A phenylalanine, whose aromatic ring sits on a strand near the C-terminal helix, is the landmark of the site considered here. The target is a heme-binding protein from Enterococcus casseliflavus, possibly a single domain of it, and the binder is a nanobody of 122 residues. All structures and outcomes below are computed predictions, and none comes from an experiment.

Target sequence: MRLVIAIDQYVKRNYPKPVGIKVVHQGLPIIRFLMAGRKESPWLERKERTVLESGHSSLYVYAQKDRDIQFAKWAQDERYAICGGGFPIIEDRKVTGAICVSGLAHLEDHKVITEVLKQMI

Starting binder sequence: QVQLVESGGGVVQAGGSLRLSCAASGSISNIFLMAWYRQAPGNVRRLVAAIGAGTGDTNYEDSVRGRFTISRDNAENTVSLQMNSLKPEDTAIYYCNVLGPNLRRDEIRASWGQGTQVTVSS

Modelled complex:
């Protein structure tokens, strides 16, 4: 809940466009929240899949797509999102969840997550 | 890596009080959420209370609201759970949990303690 509020406030302060936010833990959607004006789209779920199946942020996967055959194949697959905005939750070196933001340029989707996490610590 | 050590569990009669403590060590500068979970025999682990590291905001399971108080000592990197008016239903293993970002890897890490037993006798 507090993460969603922090993202909502940060995006409203810094960007003219709304985002969608999704948090998944242990295979269950904990939160799926669209800011006012954000339409439904598959991007949150595509970022979630990319994070859960790679164990990395979706930006990391984007950065490595020219060096990894699997990630290169995902770039041509609509079930994945080879772009920023997804972060893994790691427990005992295994991915157990994801935090995803979508609605801005992909580097800004990623930055939203990193900046909000910095503020919360 | 964050290491968590819980303490303060024990046996108490209904209506009594206990204070649980969880000391965090290691890479602790990046924690944004600390929480207590509990697991009763034959049940899943459930959230009891959480506290935001930077904001101090708290969240409680409905069954403990008004009886339990979560608090954080930032100087000692310790989260505590004051449990008052204890009931037999509060009997469980209590686990400390922390969430923190690892921004070098663009990830969030979750760490768990090993648990401390709380037993409330009628």
């Amino acid at each position: 809940m507090r993460l969603v509020i922090a993202i909502d406030q940060y995006v409203k302060r810094n960007y003219p466009k709304p985002v969608g936010i999704k948090v998944v833990h242990q295979g269950l959607p904990i939160i799926r929240f669209l800011m006012a004006g954000r339409k439904e789209s598959p991007w949150l779920e595509r970022k979630e899949r990319t994070v859960l199946e790679s164990g990395h942020s979706s930006l990391y996967v984007y950065a490595q797509k020219d060096r990894d055959i699997q990630f290169a194949k995902w770039a041509q697959d609509e079930r994945y999102a080879i772009c920023g905005g997804g972060f893994p939750i790691i427990e005992d070196r295994k991915v157990t969840g994801a935090i995803c933001v979508s609605g801005l340029a992909h580097l800004e989707d990623h930055k939203v997550i990193t900046e909000v996490l910095k503020q919360m610590i | 890596q964050v290491q968590l050590v819980e303490s303060g569990g024990g046996v108490v009669q209904a209506g009594g009080s206990l204070r649980l403590s969880c000391a965090a060590s290691g890479s602790i500068s990046n924690i944004f959420l600390m929480a207590w979970y509990r697991q009763a025999p034959g049940n899943v682990r459930r959230l009891v209370a959480a506290i935001g590291a930077g904001t101090g905001d708290t969240n409680y399971e409905d069954s403990v609201r008004g009886r339990f108080t979560i608090s954080r000592d930032n100087a000692e990197n310790t989260v505590s759970l004051q449990m008052n008016s204890l009931k037999p239903e509060d009997t469980a293993i209590y686990y400390c949990n922390v969430l923190g970002p690892n921004l070098r890897r663009d990830e969030i890490r979750a760490s768990w303690g090993q648990g401390t037993q709380v037993t409330v006798s009628s």

Residues are numbered sequentially along each chain, without an antibody numbering scheme. In the starting model, the binder's CDR3 loop runs alongside a target strand, where Ile108 and Ala110 make backbone hydrogen bonds in the stretch from Pro88 to Ile90, just after the landmark Phe87. CDR3 and CDR1 also cover the target's C-terminal helix around Leu117, while CDR2 reaches the target's Arg2.

Each trial makes one change to the binder and is compared with the working design, the best so far, which is initially the starting sequence.

## Trial 1: Asp106Glu

With Asp106Glu, the binder is predicted to hold the target more loosely than the working design does. Asp106, in CDR3, lies against the target's Phe87 and forms a hydrogen bond with its His110. Glutamate keeps the charge but adds a methylene group, which may carry the carboxylate past its partner. The variant has no reliable modelled pose in which to check this, and it is set aside.

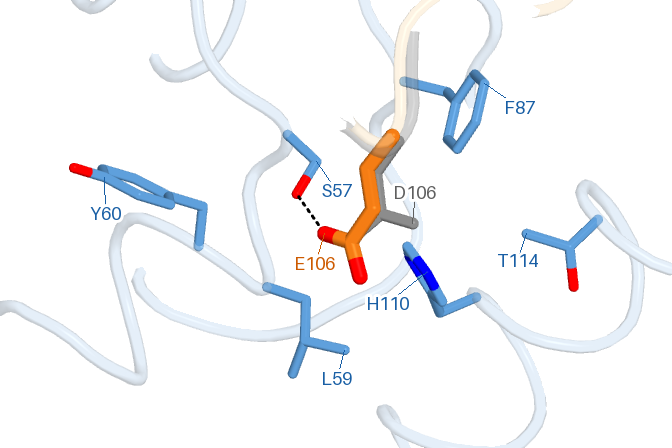
Asp106Glu near the target's Phe87, His110 and Thr114, with the old side chain in gray, the new one in orange and target residues in blue. These views use one predicted model apiece and draw its polar contacts as dashes; the text counts only contacts that most of the models share.

## Trial 2: Arg109Tyr

The predicted effect of Arg109Tyr is to reduce binding. Arg109, also in CDR3, only grazes the target's Ile90, and the tyrosine variant cannot be placed with confidence. So slight a contact does not explain the decline, and arginine is retained.

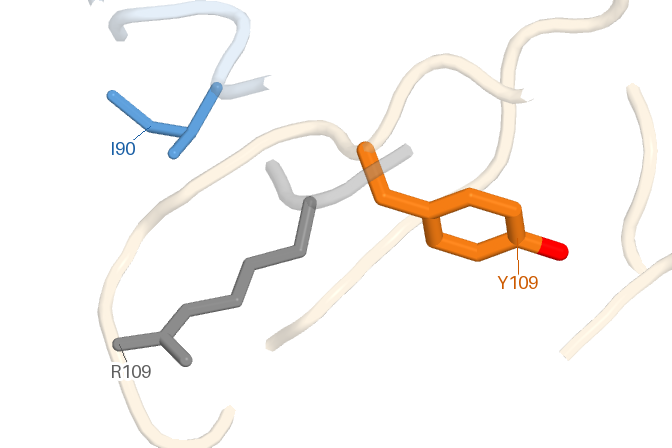
Arg109Tyr beside the target's Ile90.

## Trial 3: Asp106Pro

The next change is Asp106Pro, and the computed outcome is a decline in binding. Proline has no side-chain group to replace the aspartate's hydrogen bond with the target's His110, and its ring restricts the loop backbone. Either could contribute, but the variant's pose is too uncertain to tell them apart.

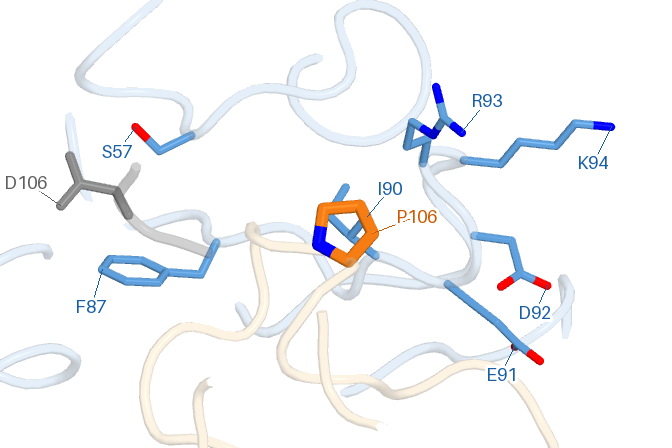
Asp106Pro laid onto the earlier design's pose, with target residues including Ser57, Phe87 and Ile90.

## Trial 4: Phe32Tyr

Altering the binder by Phe32Tyr loosens its predicted grip. Phe32, in CDR1, rests on Leu117 and Met120 of the target's C-terminal helix. Tyrosine adds only a hydroxyl, but that group needs both room and a polar partner, which this hydrophobic patch may not offer. No dependable pose emerges, and phenylalanine stays.

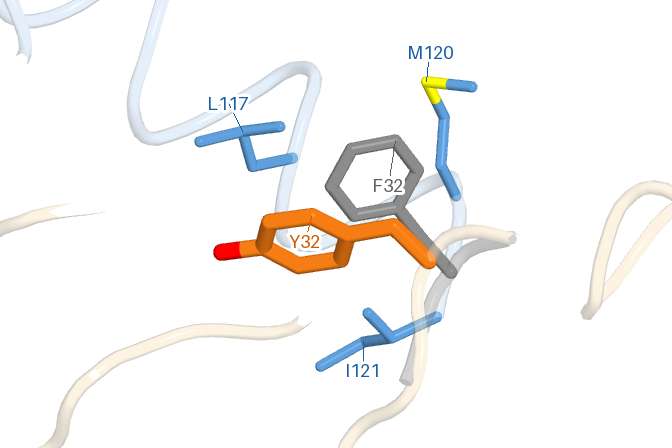
Asp106's neighbour loop CDR1 with Phe32Tyr, laid onto the earlier design's pose, near the target's Leu117, Met120 and Ile121.

## Trial 5: Asp57Gln

For Asp57Gln, predicted binding moves downward. The binder's Asp57, in CDR2, lies against the target's Arg2 and forms a salt bridge with it. Glutamine is longer and neutral, so losing the charge pairing is a plausible cause, although the variant's position on the target is unresolved. Aspartate is kept.

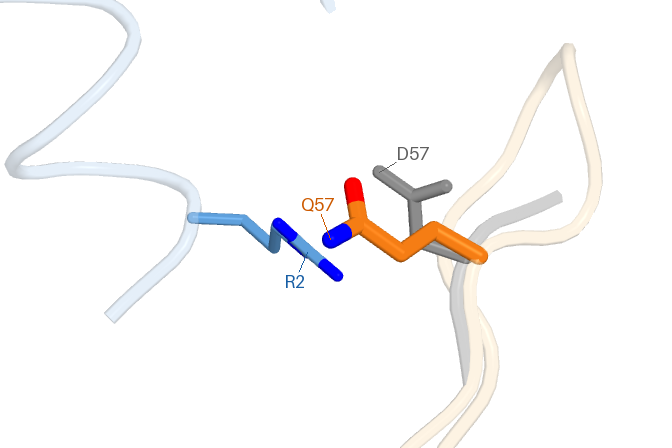
Asp57Gln laid onto the earlier design's pose, with the target's Arg2.

## Trial 6: Glu107Asp

With Glu107Asp in place, predicted binding falls. Glu107, in CDR3, lies across the target's Pro88 and Ile90, both nonpolar. Aspartate offers less hydrocarbon to lay on them and holds its charge nearer the backbone, which probably suits the surface less well. The variant yields no trustworthy pose and is dropped.

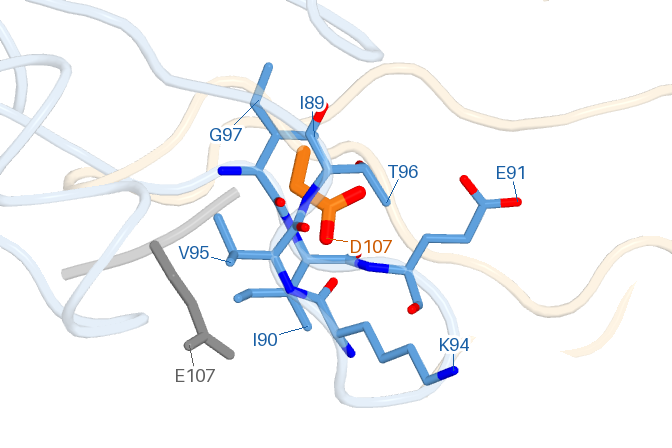
Glu107Asp laid onto the earlier design's pose, with target residues including Ile89, Ile90 and Glu91.

## Trial 7: Asp106Gly

The Asp106Gly binder is expected to bind more loosely than the working design. Glycine removes the side chain that meets the target's Phe87 and His110, and it makes the loop more flexible. The modelled placement is uncertain, but the result suggests that the aspartate contributes something that an empty space cannot.

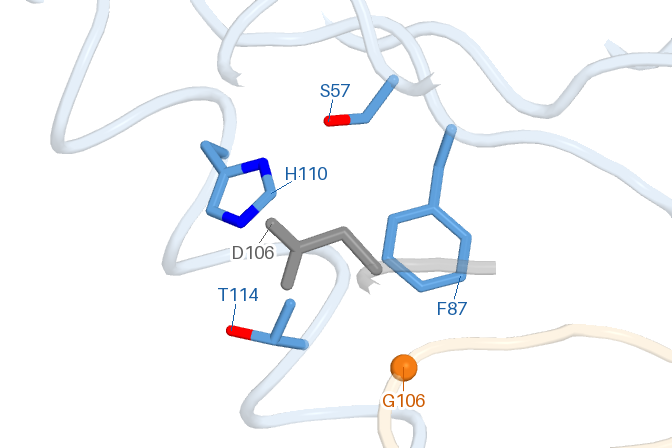
Asp106Gly with the target's Ser57, Phe87, His110 and Thr114.

## Trial 8: Asp106Tyr

What Asp106Tyr does to predicted binding is to weaken it. A tyrosine could in principle stack on the target's Phe87, but its hydroxyl would lie well beyond where the aspartate meets His110, and no convincing pose is found. Taken together, the substitutions at this position suggest a need for a short hydrogen-bonding side chain. Asp106 remains.

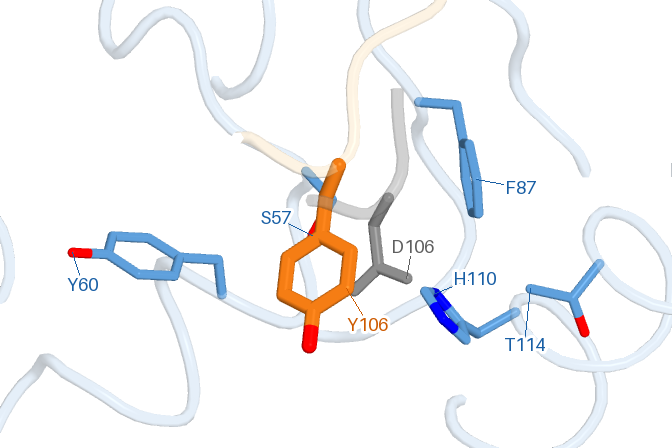
Asp106Tyr laid onto the earlier design's pose, near the target's Tyr60, Phe87 and His110.

## Trial 9: Asn30His

The change Asn30His is made, and the predicted outcome for binding is about the same as before. Asn30, in CDR1, merely brushes Ile121, the last residue of the target chain. A peripheral position might be expected to tolerate another polar side chain, though the histidine variant has no secure pose to confirm that reading. The working design keeps asparagine.

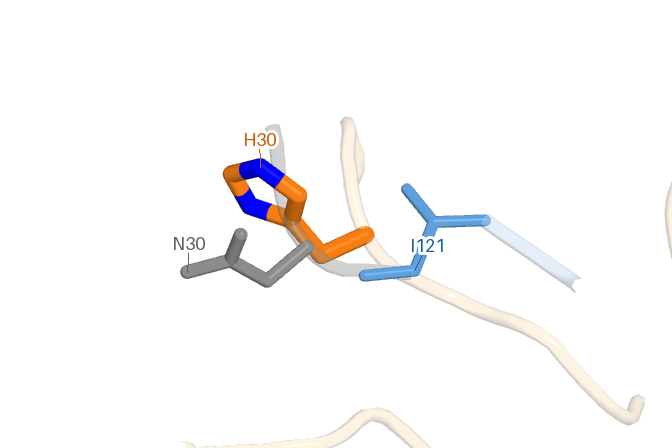
Asn30His beside the target's Ile121.

## Trial 10: Gly54Arg

The binder is altered by Gly54Arg, and its predicted grip tightens. Gly54, in CDR2, makes only glancing contact with the target's Met120. Arginine extends along Met120 and Ile121 and forms a hydrogen bond with the backbone of Gln119. The C-terminal end of a helix exposes carbonyl oxygens and favors positive charge, so a long basic side chain is a reasonable fit. Elsewhere, the binder's framework Tyr37 gains contact with the target's Leu28. Gly54Arg enters the working design.

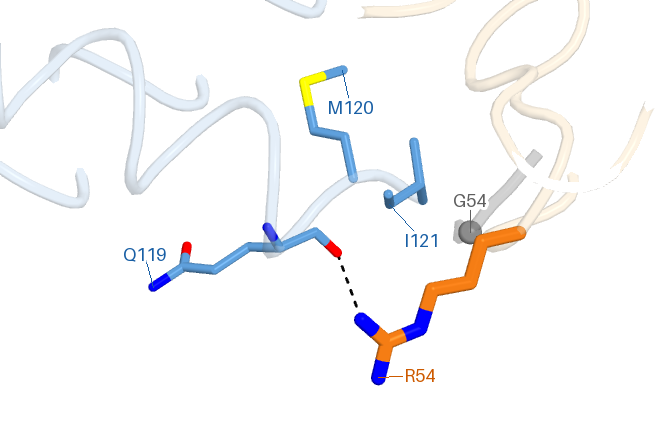
Gly54Arg with the target's Gln119, Met120 and Ile121.

## Trial 11: Glu107Phe

For Glu107Phe, the direction of predicted binding is upward. Phenylalanine touches the same target residues as glutamate, Pro88 and Ile90, but covers them with a broad, uncharged ring. Together with the decline for aspartate, this suggests that the position benefits from nonpolar surface.

Other contacts appear as well: the binder's Ile108 meets the target's Phe87, its Val44 meets Pro29, and its Arg54 forms a hydrogen bond with the backbone of Ile121. Glu107Phe is carried forward alongside Gly54Arg.

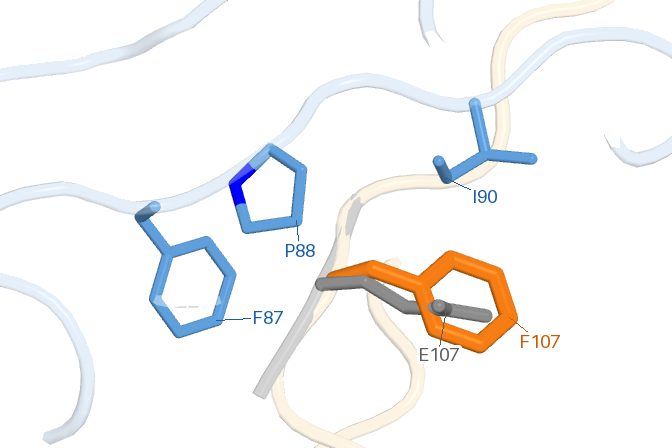
Glu107Phe with the target's Phe87, Pro88 and Ile90.

## Trial 12: Asp106Gly

With Asp106Gly in place, now on the design carrying Arg54 and Phe107, predicted binding falls. This time there is a pose to inspect. Gly106 only skims the target's Ser57, Phe87 and Pro88, and both the close contact with Phe87 and the hydrogen bond to His110 are gone. A new contact between the binder's Leu33 and the target's Arg2 evidently does not compensate, and Asp106 is retained.

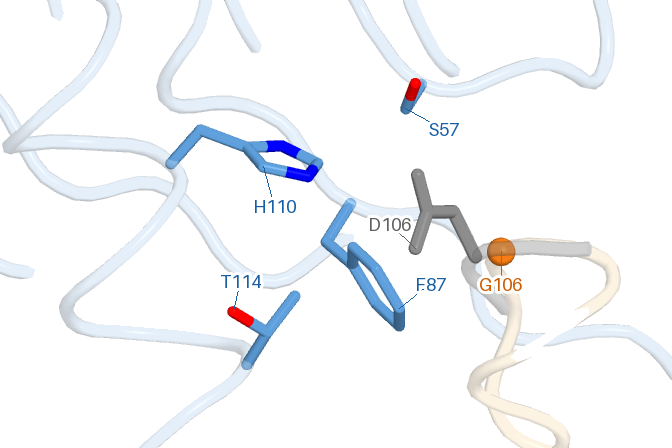
Asp106Gly with the target's Ser57, Phe87, His110 and Thr114.

## Trial 13: Leu103Gln

The Leu103Gln binder is predicted to bind far more loosely than the working design. Leu103, in CDR3, sits on the target helix among Thr114, Leu117 and Lys118. Glutamine is similar in size but ends in a polar amide, and the variant has no reliable pose. The size of the drop suggests that the leucine is an important hydrophobic anchor.

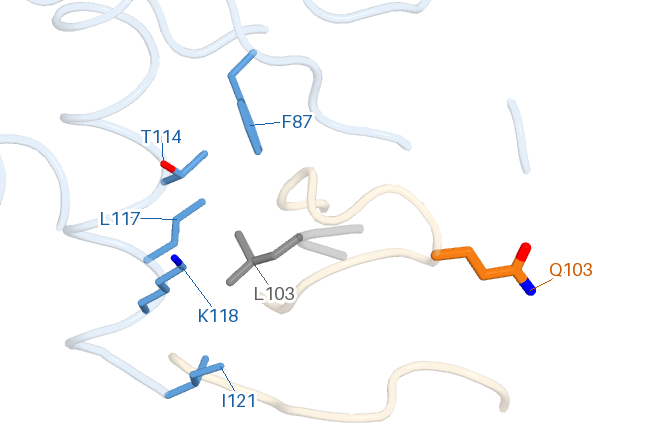
Leu103Gln laid onto the earlier design's pose, near the target's Thr114, Leu117 and Lys118.

## Trial 14: Leu103Asp

The computed effect of Leu103Asp is to reduce binding sharply. An aspartate might seem a good partner for the target's Lys118, but it gives up the leucine's nonpolar contact with the helix, and again no credible pose results. Both a neutral and a charged polar replacement fare much worse, so hydrophobic packing probably matters more here than the nearby charge. Leu103 stays.

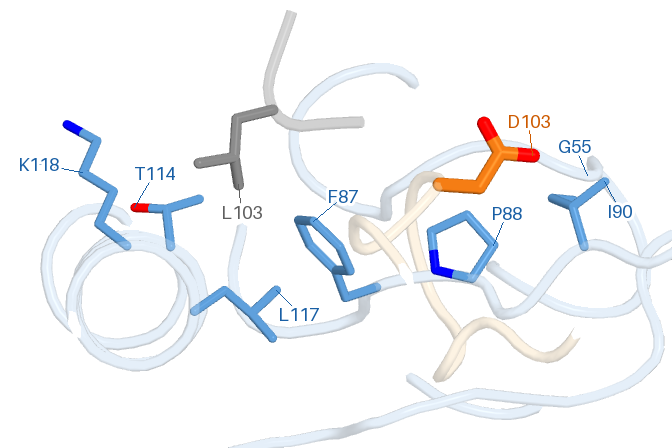
Leu103Asp laid onto the earlier design's pose, with target residues including Phe87, Thr114, Leu117 and Lys118.

## Trial 15: Arg54Lys

The binder receives Arg54Lys, and the predicted outcome is essentially no change in binding. Arginine forms hydrogen bonds with the backbone of the target's Gln119 and Ile121 and lies against Ile121. Lysine keeps the bond to Gln119, loses the one to Ile121, and rests on Met120 as well as Ile121. A long side chain with a positive tip appears to be enough, whichever group carries the charge. The working design keeps arginine.

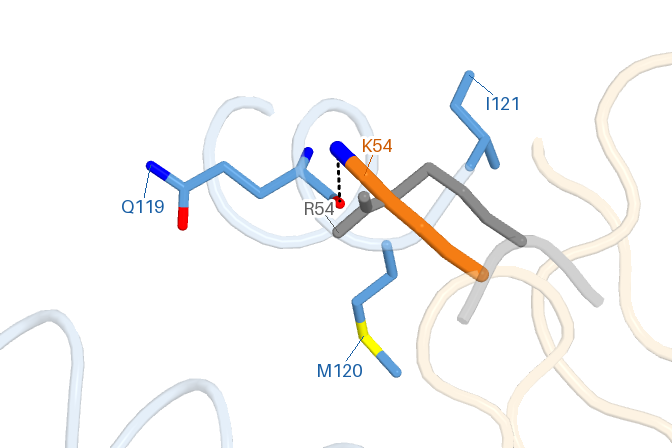
Arg54Lys with the target's Gln119, Met120 and Ile121.

## Trial 16: Pro101Val

Altering the binder by Pro101Val tightens its modelled grip. Pro101, in CDR3, contacts the target's Leu117 and Ile121. Valine keeps Leu117 and exchanges Ile121 for Phe87, so that it spans helix and strand. Its branched nonpolar side chain and freer backbone may let the loop settle better between them.

The binder's Leu103 loses contact with Leu117, while its Ala110 and framework Trp112 now lie against the target's Glu91. Trp112 also regains the hydrogen bond to Glu91 seen in the starting model. The gain may therefore be spread over the interface. Pro101Val joins the working design.

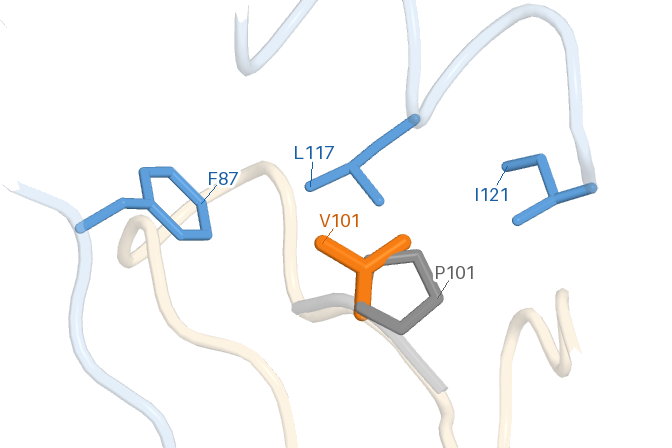
Pro101Val with the target's Phe87, Leu117 and Ile121.

## Trial 17: Phe32Asn

For Phe32Asn, predicted binding goes down. In the working design, Phe32 covers the target's Leu117, Met120 and Ile121, whereas the small, polar asparagine reaches only Ile121. The binder's Val101 and Leu103 pick up contacts with Ile121 and Leu117, respectively. However, its Asn30 leaves Ile121, its Arg46 leaves Pro29, and its Asp57 loses a backbone hydrogen bond with Arg2. Poorer coverage of the hydrophobic patch is the likely cause, and the change is not kept.

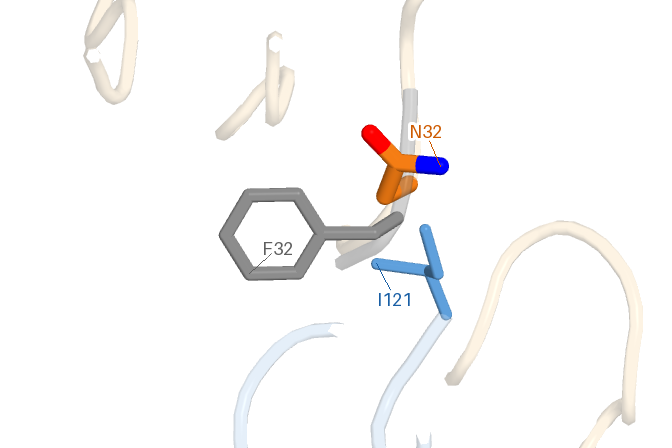
Phe32Asn beside the target's Ile121, with the old binder laid onto the new pose.

## Trial 18: Phe32Trp

With Phe32Trp in place, computed binding falls. Tryptophan keeps the target's Leu117 and Met120 and reaches its Leu3, but gives up Ile121, which the binder's Val101 now touches. Meanwhile, the framework residues Val44, Arg45 and Arg46 lose their contacts with the target loop at Leu28 and Pro29. The larger ring may shift the binder enough to lift that edge. Given the results for tyrosine and asparagine, phenylalanine seems to offer the best match of size and nonpolar character, and it stays.

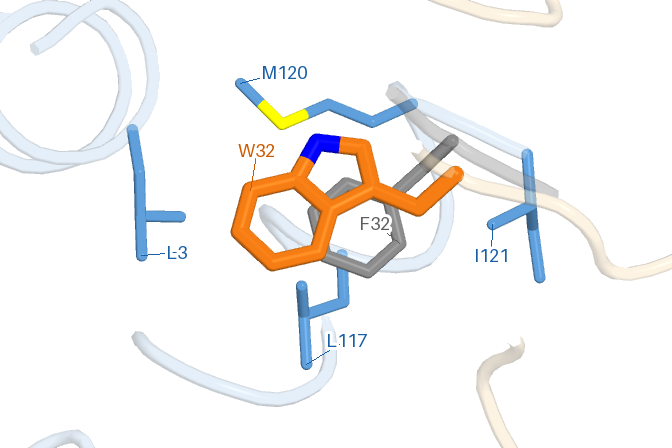
Phe32Trp with the target's Leu3, Leu117, Met120 and Ile121.

## The resulting design

The best design overall is the one reached in trial 16, carrying Gly54Arg, Pro101Val and Glu107Phe. It is predicted to bind far better than the starting design, and its interface is modelled with confidence.

Final binder sequence: QVQLVESGGGVVQAGGSLRLSCAASGSISNIFLMAWYRQAPGNVRRLVAAIGARTGDTNYEDSVRGRFTISRDNAENTVSLQMNSLKPEDTAIYYCNVLGVNLRRDFIRASWGQGTQVTVSS

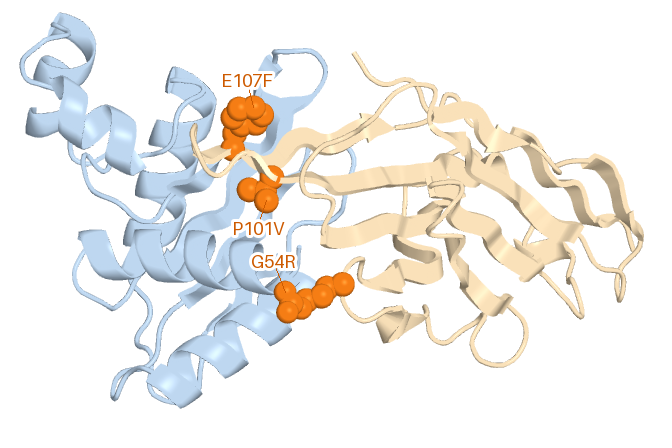
The whole final complex, with the target in pale blue, the binder in pale orange and the side chains that differ from the start as orange spheres.

## What the target wants from a binder

The predictions favor a binder that runs CDR3 along the target's Pro88 to Ile90 strand and covers the nonpolar face of the C-terminal helix. The binder's Ile108 and Ala110 supply the backbone pairing, Trp112 meets the target's Glu91, and other framework residues rest on its Leu28 and Pro29, although none of these binder positions is varied here.

Among the positions tested, the predictions favor hydrophobic side chains of particular shapes: leucine at 103 against the target's Thr114 and Lys118, valine at 101 between Phe87 and Leu117, phenylalanine at 107 over Pro88 and Ile90, and phenylalanine at 32 on Leu117, Met120 and Ile121. Around these, they favor aspartate at 106 for the target's His110, aspartate at 57 near Arg2, and arginine or lysine at 54 for the backbone at the helix end.

The changes most disfavored are polar or charged residues at binder position 103. The predictions also argue against replacing Asp106, even with glutamate, making position 32 larger or more polar, shortening position 107 to aspartate, and introducing glutamine at 57 or tyrosine at 109.